A nanobody against the UPF0311 protein ABS87_12195

The surface covered on the bacterial UPF0311 protein ABS87_12195 consisted mainly of beta strands, together with loops and a short stretch of helix. Aromatic and aliphatic side chains lay among histidines and other polar or charged groups.

Target sequence: MRELRWRPLMTFFLDITPPYNLGKTPTADRRIAALPGGYFEGERLRGTILPSGSDWQVVRSDGAWVIDVRTLLETDDGALIGMRYQGLRHGDPEVLAAIAGGAAVSPLAYYMRITTSFETASEKYGWLNRVIGVAHGHRLQNGAIYNVFEIA

Starting nanobody: QVQLQESGGGLVQAGGSLRLSCAASGQTSLILEMGWFRQAPGKEREFVALIYLGFNITYYADSVQGRFTISRDNAETTVYLQMNSLKPEDTAVYYCAAEQVDEEDPLELYVYWGQGTQVTVSS

Here is the predicted structure of the unmutated complex.
Amino acid sequence: MRELRWRPLMTFFLDITPPYNLGKTPTADRRIAALPGGYFEGERLRGTILPSGSDWQVVRSDGAWVIDVRTLLETDDGALIGMRYQGLRHGDPEVLAAIAGGAAVSPLAYYMRITTSFETASEKYGWLNRVIGVAHGHRLQNGAIYNVFEIA
Amino acid sequence: QVQLQESGGGLVQAGGSLRLSCAASGQTSLILEMGWFRQAPGKEREFVALIYLGFNITYYADSVQGRFTISRDNAETTVYLQMNSLKPEDTAVYYCAAEQVDEEDPLELYVYWGQGTQVTVSS
């Protein structure tokens, strides 16, 4: 089969603080942002994002921004689900600089895509342990919103 | 295969108000966000406002913050732009836009545009 099969998984909004600028370390031009909360909703799960994670961003030499998040979801019925996602944000340098400065930027002006994975001890949500998601996202003034699709 | 129909443009005096509407039809279930852009003569098209349909989260250009409000009709895929305290600088053709996920590839986004509606603000 040479067809990709997918279905909607969830939409999530993630609060993101302005990042701390570590500068050019031996490893990367690094930014780190705290993730104080958020929420998620889909057909099969919904709940809140706990204030437990961070975004370990890299500004690459070609101008792309690497997104690298680990955080924790709590479902409305109390299950805990670890979520990790990685991806890229890129576009014209002026657009990327405006986003980094907290300015309002059209989602049509740039590229933002991630992949997601999950882990949980919950029996009810245990199927998430076997899911890889893909998402497109948009950077908002105080966070980001993502629409996640599971690869079927 | 989403069609966008704008309405509500017109002539208004400075300080006045207008309300634009954009109705989406066709395969609207994959629309993730809708918004408004504007283009004044001799200028590039610029972002005005956006609403994410998932949580009705709104986002505004700095130039319209506090004066314009984007909203949606939960029963239909229709988005509104309430424009208050209009200035001559707001004169432009206003375009509705919708971002939709491709039915076969969730990493591909398509943008659909309306035909535009003229807003003219006289001093």

All structures and outcomes here were predicted by computation, and none was checked by experiment. Residues are numbered sequentially along each chain, without an antibody numbering scheme. Each candidate was built from and compared with the reference, the best design up to that point.

The first candidate, carrying Phe55 to Asp in CDR2 and Glu99 to Phe in CDR3, was predicted to be a weaker binder than the starting design. Neither molecule could be placed reliably on the target, so contacts could not explain the loss.

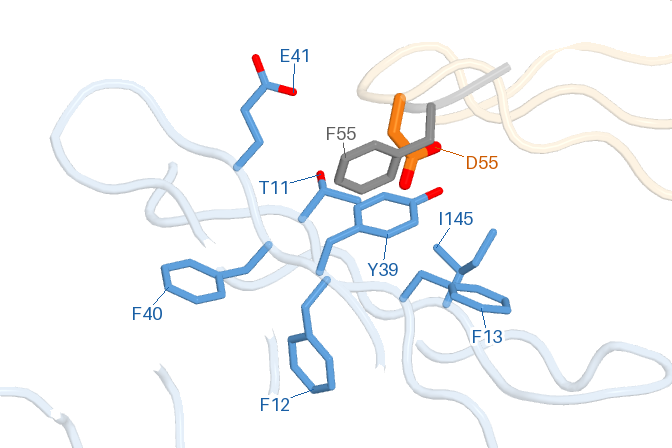
Phe55 to Asp near target Phe13 and Tyr39, with the old side chain gray, the new one orange and target residues blue. Each close-up shows one of several predicted models, with close polar atoms joined by dashes; only those that persist from model to model count as bonds in the text.

With Tyr59 to His in CDR2 and Asp105 to Tyr in CDR3, the modelled grip stayed about the same. A smaller ring and the removal of a negative charge left the binding mode unresolved, and neither mutation was kept.

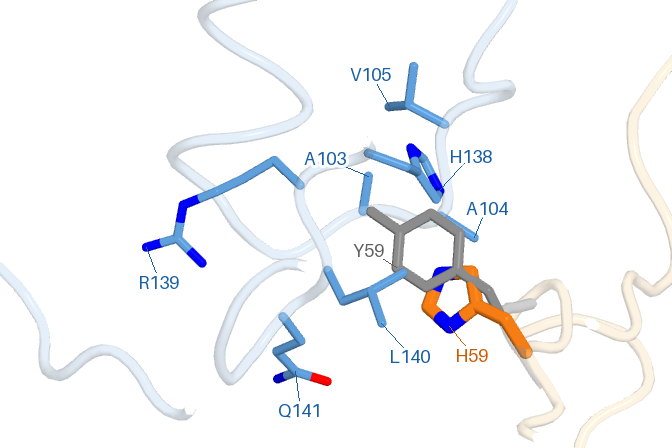
Tyr59 to His, with target Ala104, Val105 and Leu140.

In a word, the prediction for Leu32 to Gln in CDR1 with Leu107 to Pro in CDR3 was worse. One leucine became polar and the other gave way to a backbone-constraining ring, but without a dependable complex the cause remained unknown.

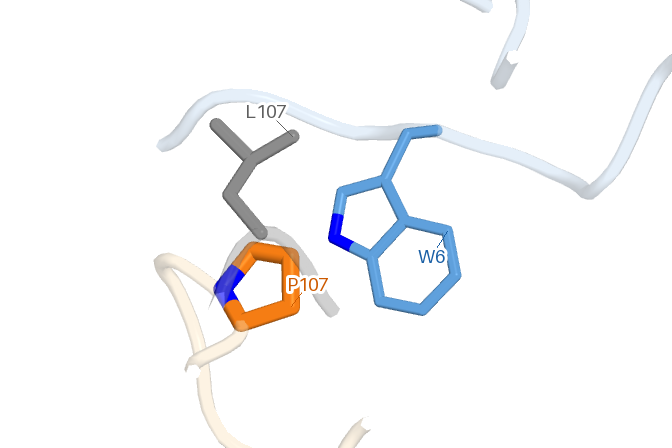
Leu107 to Pro near target Trp6, with the old binder laid onto the new pose.

The candidate combining Glu103 to Leu and Val111 to Phe, both in CDR3, was predicted to bind far more strongly and became the reference. A well-defined complex now appeared, in which binder Phe111 rested against Leu108 of the target helix while binder Leu103 only grazed target Trp6. The larger ring plausibly buried nonpolar surface beyond valine's reach, although this pairing did not separate the two contributions.

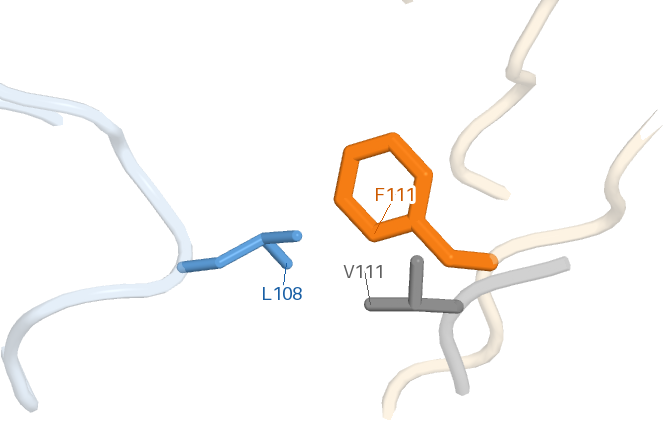
Val111 to Phe beside target Leu108.

With Leu109 to Val in CDR3, the binder was expected to grip worse. Leucine had lain against target Arg113 and His136, whereas the shorter valine reached only the histidine. Binder Tyr52 also lost target Leu140, and a backbone hydrogen bond between binder Glu104 and target Trp6 disappeared, suggesting that leucine's length helped seat the wider interface.

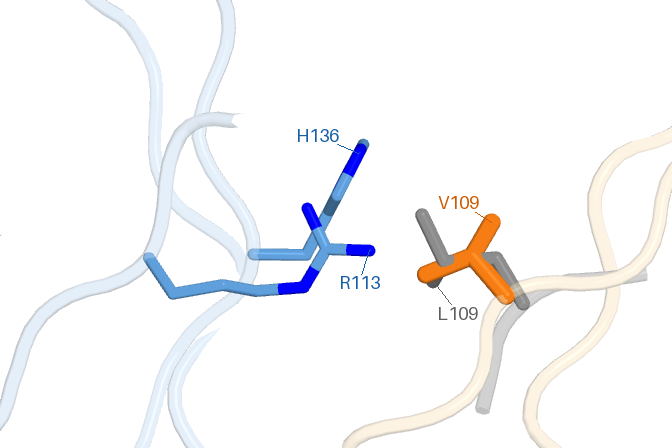
Leu109 to Val, with target Arg113 and His136.

The computed verdict on Glu33 to Tyr in CDR1 with Leu50 to Arg in CDR2 was far worse. Binder Glu33 had hydrogen-bonded to target His138, and binder Leu50 had covered target Pro107. The candidate had no reliable placement. A long, charged arginine probably suited the nonpolar proline poorly, but the tyrosine may have shared the blame.

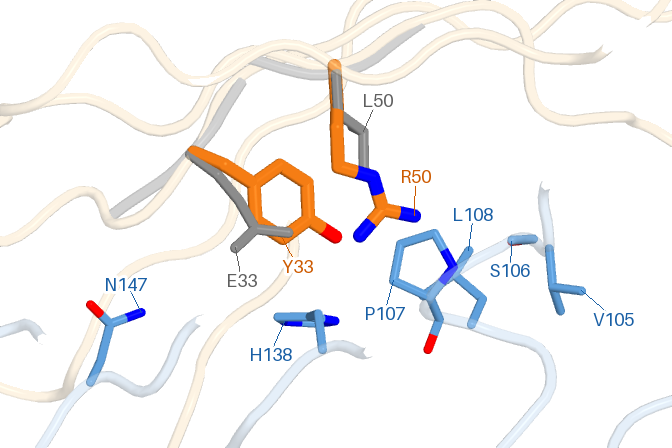
Leu50 to Arg and Glu33 to Tyr near target Pro107 and His138, with the variant laid onto the earlier design's pose.

The candidate bearing Tyr52 to Asn in CDR2 and Pro106 to Val in CDR3 was predicted to be a far weaker binder, and its position became uncertain. The tyrosine had spanned target His138, Leu140 and Ile145, while the proline had nestled against target Trp6 and Phe149. Asparagine offers much less packing surface, and valine lacks proline's backbone restraint, so either could have mattered.

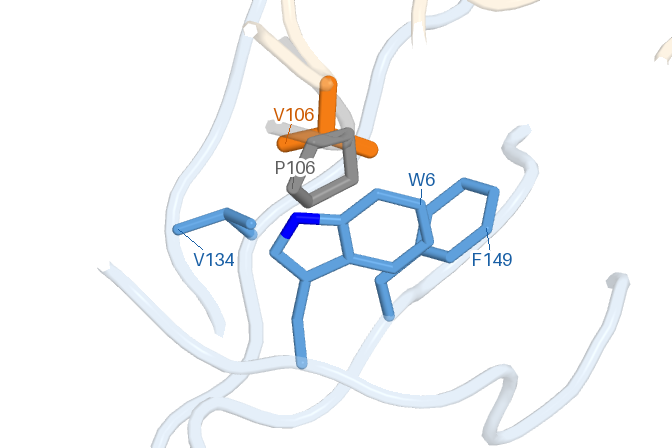
Pro106 to Val, with target Trp6, Val134 and Phe149.

With Tyr52 to Asn and Pro106 to Thr, the modelled grip was also far worse, and again no clear complex formed. The shared asparagine cast suspicion on the loss of the tyrosine ring. However, valine and threonine both branch close to the backbone, and both might have fitted badly at binder position 106.

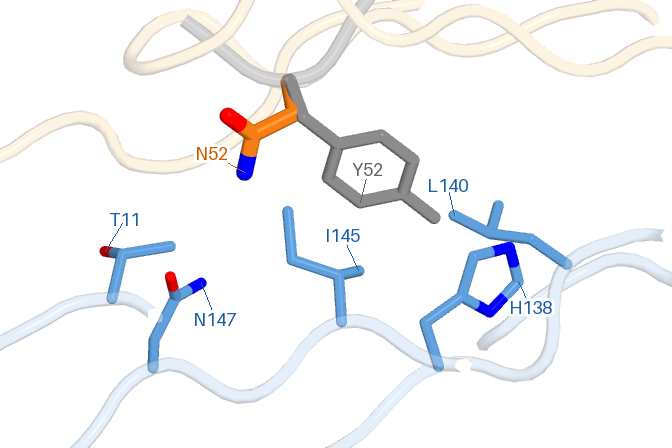
Tyr52 to Asn, with target His138, Leu140 and Ile145.

Summed up, the prediction for Gly54 to Phe with Tyr59 to Phe, both in CDR2, was worse. The glycine had just brushed target Glu41, and its replacement leaned on target Thr11. Binder Phe59 kept target Ala104 and Leu140 and added packing with Val105 and His138, but lacked the hydroxyl that had bonded to the Val105 backbone. Binder Glu99 gained a hydrogen bond to target His136, while binder Tyr52 and Glu104 lost their respective links to target Leu140 and Trp6. The additions apparently did not repay the losses.

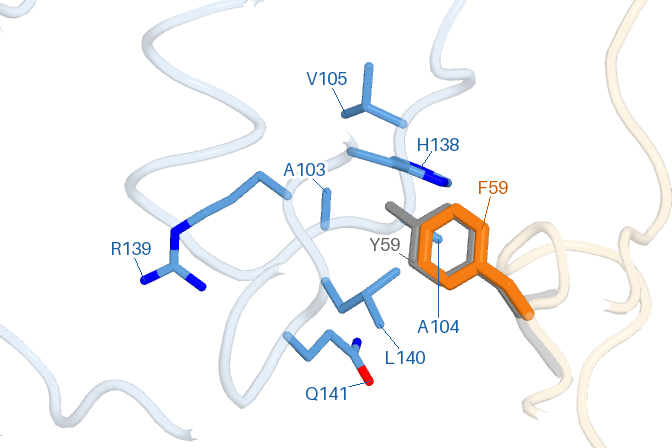
Tyr59 to Phe, with target Ala104, Val105, His138 and Leu140.

The Tyr52 to Phe and Tyr59 to Asp candidate was computed to bind more weakly than the reference. Binder Phe52 retained target His138 and Ile145 but not Leu140. Binder Asp59 touched target Leu140 and hydrogen-bonded to His138, yet gave up Ala104 and Val105, probably because it was too short to reach that loop.

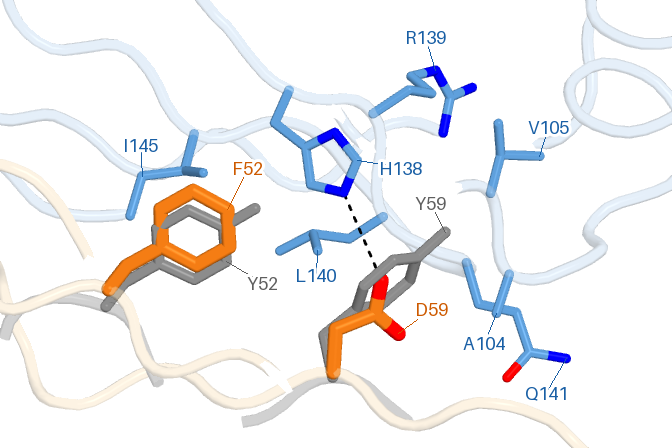
Tyr59 to Asp and Tyr52 to Phe, with target Val105, His138, Leu140 and Ile145.

With Glu33 to Ser and Tyr59 to Trp, the binder was predicted to hold the target less well. Serine lost the hydrogen bond to target His138 and found no lasting partner. Tryptophan preserved the tyrosine's contacts, reached target Gln141 and bonded to His138 itself, but binder Tyr52 and Glu104 again lost their links to target Leu140 and Trp6. A gap left by serine or a shift forced by the bulky indole could have been responsible.

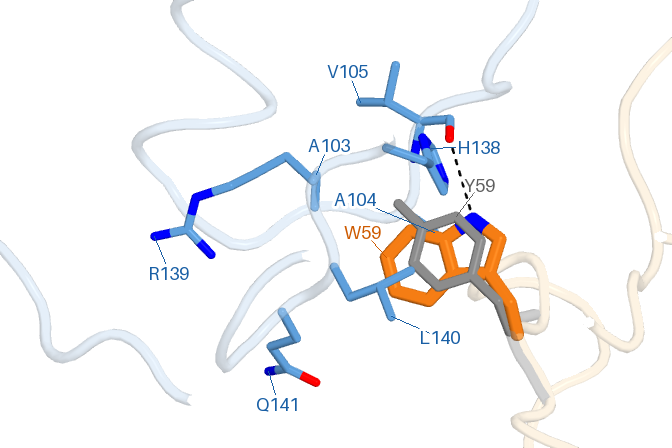
Tyr59 to Trp, with target Val105, His138, Leu140 and Gln141.

For Phe55 to Gly with Leu107 to Phe, the computed verdict was far worse, with no trustworthy complex. Binder Phe55 had covered a broad patch of target strands, Thr11 through Phe13 and Tyr39 through Glu41, and binder Leu107 had met target Val134. Leaving that largely aromatic patch without a side chain seemed the likelier cause, though it was not tested alone.

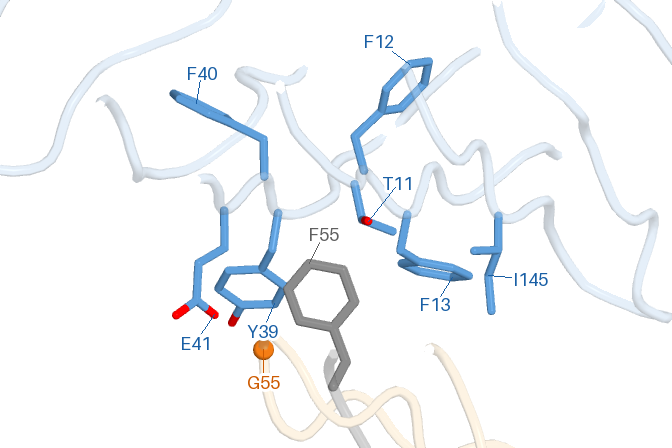
Phe55 to Gly, with target Phe12, Phe13, Tyr39 and Phe40.

The candidate with Phe55 to Leu and Leu103 to Glu was predicted to be a stronger binder and became the reference. Binder Leu55 covered the same patch except target Phe40. The restored binder Glu103 made a backbone hydrogen bond to target Trp6, replacing that of binder Glu104. Binder Ile57 and Leu107 gained contact with target Ile145 and Ala135, respectively. The loops may have settled more closely through either mutation, and Leu103 was evidently dispensable in this setting.

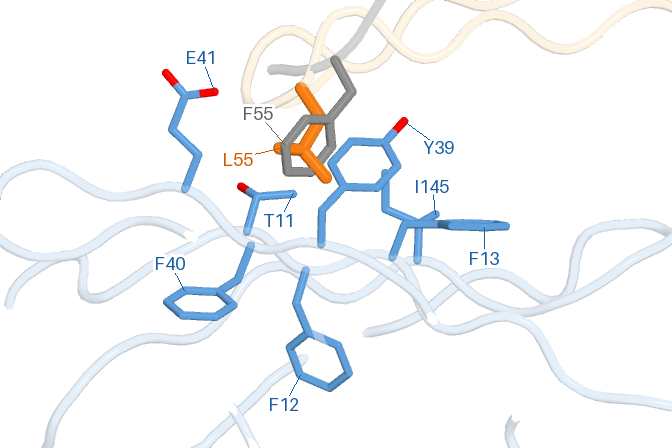
Phe55 to Leu, with target Thr11, Phe13, Tyr39 and Glu41.

With Leu30 to Thr in CDR1, the expected grip was about the same, and the reference stood. Leucine had only skimmed target Trp6, and threonine made no persistent contact, as would fit a peripheral position. Binder Val101 picked up target Trp6, while binder Leu107 lost target Ala135 and a backbone hydrogen bond to target Arg113.

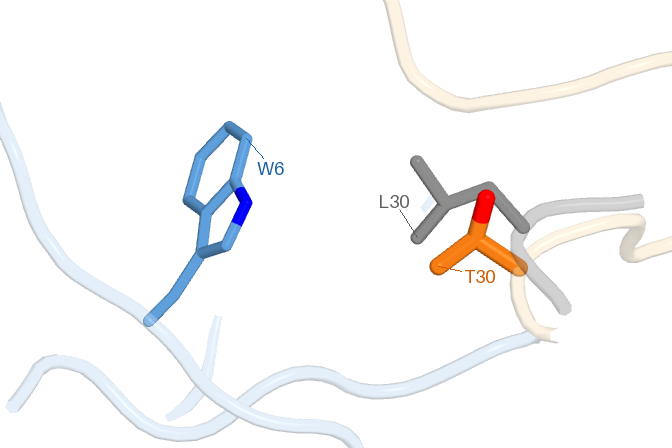
Leu30 to Thr near target Trp6.

In brief, the prediction for Gly54 to Lys with Tyr59 to Ile was far worse. Lysine lay against target Thr11, which glycine had scarcely reached. Isoleucine met target His138 and Leu140 but abandoned Ala104 and the Val105 backbone. Releasing that loop probably hurt, and binder position 54 may also have needed glycine's conformational freedom.

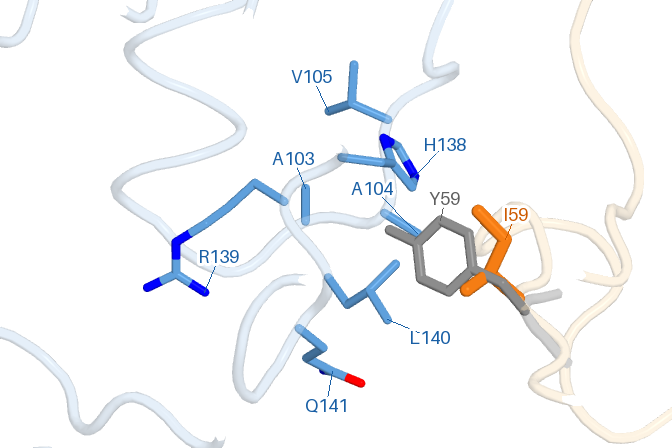
Tyr59 to Ile, with target Ala104, Val105, His138 and Leu140.

The Pro106 to Leu and Leu107 to Phe candidate was essentially no different from the reference in predicted binding and was not retained. Binder Leu106 kept target Trp6 and Phe149 and exchanged Leu4 for Val134. Binder Phe107 took up target Leu4, leaving Arg113, Val134 and Ala135. Binder Val101 gained target Trp6, and binder Leu32 lost target His136. The two mutated positions had partly traded partners, perhaps preserving similar nonpolar coverage.

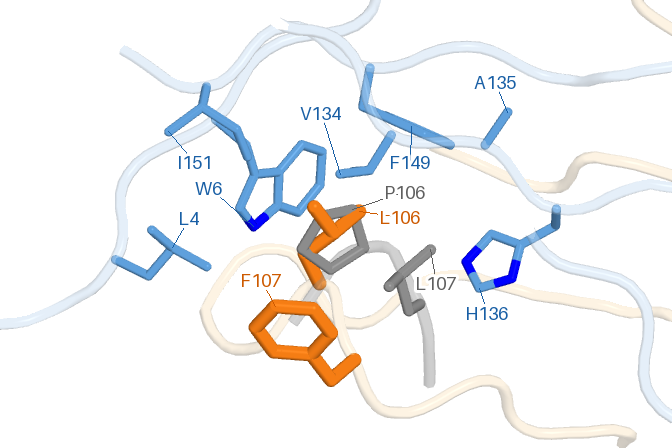
Pro106 to Leu and Leu107 to Phe, with target Leu4, Trp6, Val134 and Phe149.

With Glu33 to Phe alone, the binder was predicted to grip better, and the mutation was kept. In the current reference the glutamate no longer bonded to target His138 and merely grazed target Pro107. Phenylalanine packed against both, and binder Phe47 gained target Val105. Filling this space with a ring apparently outweighed the contacts lost by binder Leu32 with target Phe149 and by binder Leu107 with target Arg113 and Ala135.

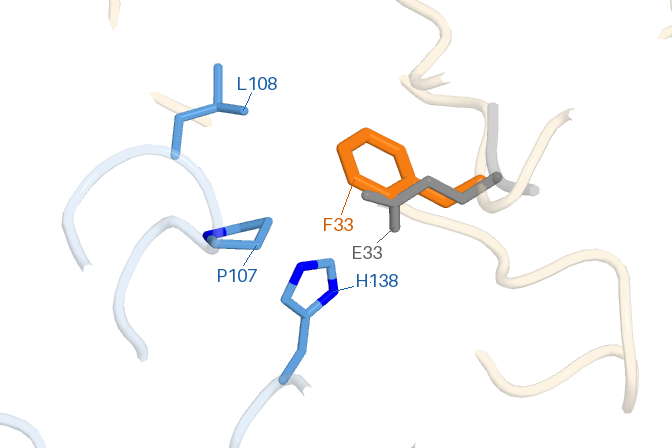
Glu33 to Phe, with target Pro107, Leu108 and His138.

That candidate was the best overall, with a confidently modelled interface and far better predicted binding than the start. It carried Glu33 to Phe, Phe55 to Leu and Val111 to Phe.

Final nanobody: QVQLQESGGGLVQAGGSLRLSCAASGQTSLILFMGWFRQAPGKEREFVALIYLGLNITYYADSVQGRFTISRDNAETTVYLQMNSLKPEDTAVYYCAAEQVDEEDPLELYFYWGQGTQVTVSS

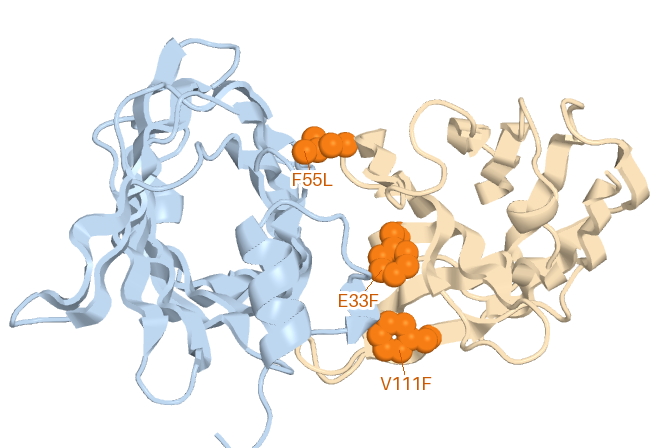
The final complex, with the target pale blue, the binder pale orange and side chains that differ from the start as orange spheres.

The predictions favored a largely nonpolar binding face. On the target helix, Pro107 was covered by binder Phe33 and Leu50, and Leu108 by binder Phe111 with framework Phe37 and Trp113. In CDR2, they favored leucine at 55 over target Phe13 and Tyr39, tyrosine at 52 against target His138 and Ile145, and tyrosine at 59 bonding to the target Val105 backbone. In CDR3, they favored leucine's reach at 109 toward target His136, and accepted more than one nonpolar pair at 106 and 107.

They argued against shortening binder Leu109. Less certainly, because the mutations came in pairs, they also disfavored arginine at binder position 50, a small polar residue at 52, bulk at 54, glycine or aspartate at 55, and replacement of Tyr59, even by a ring that touched more of the target.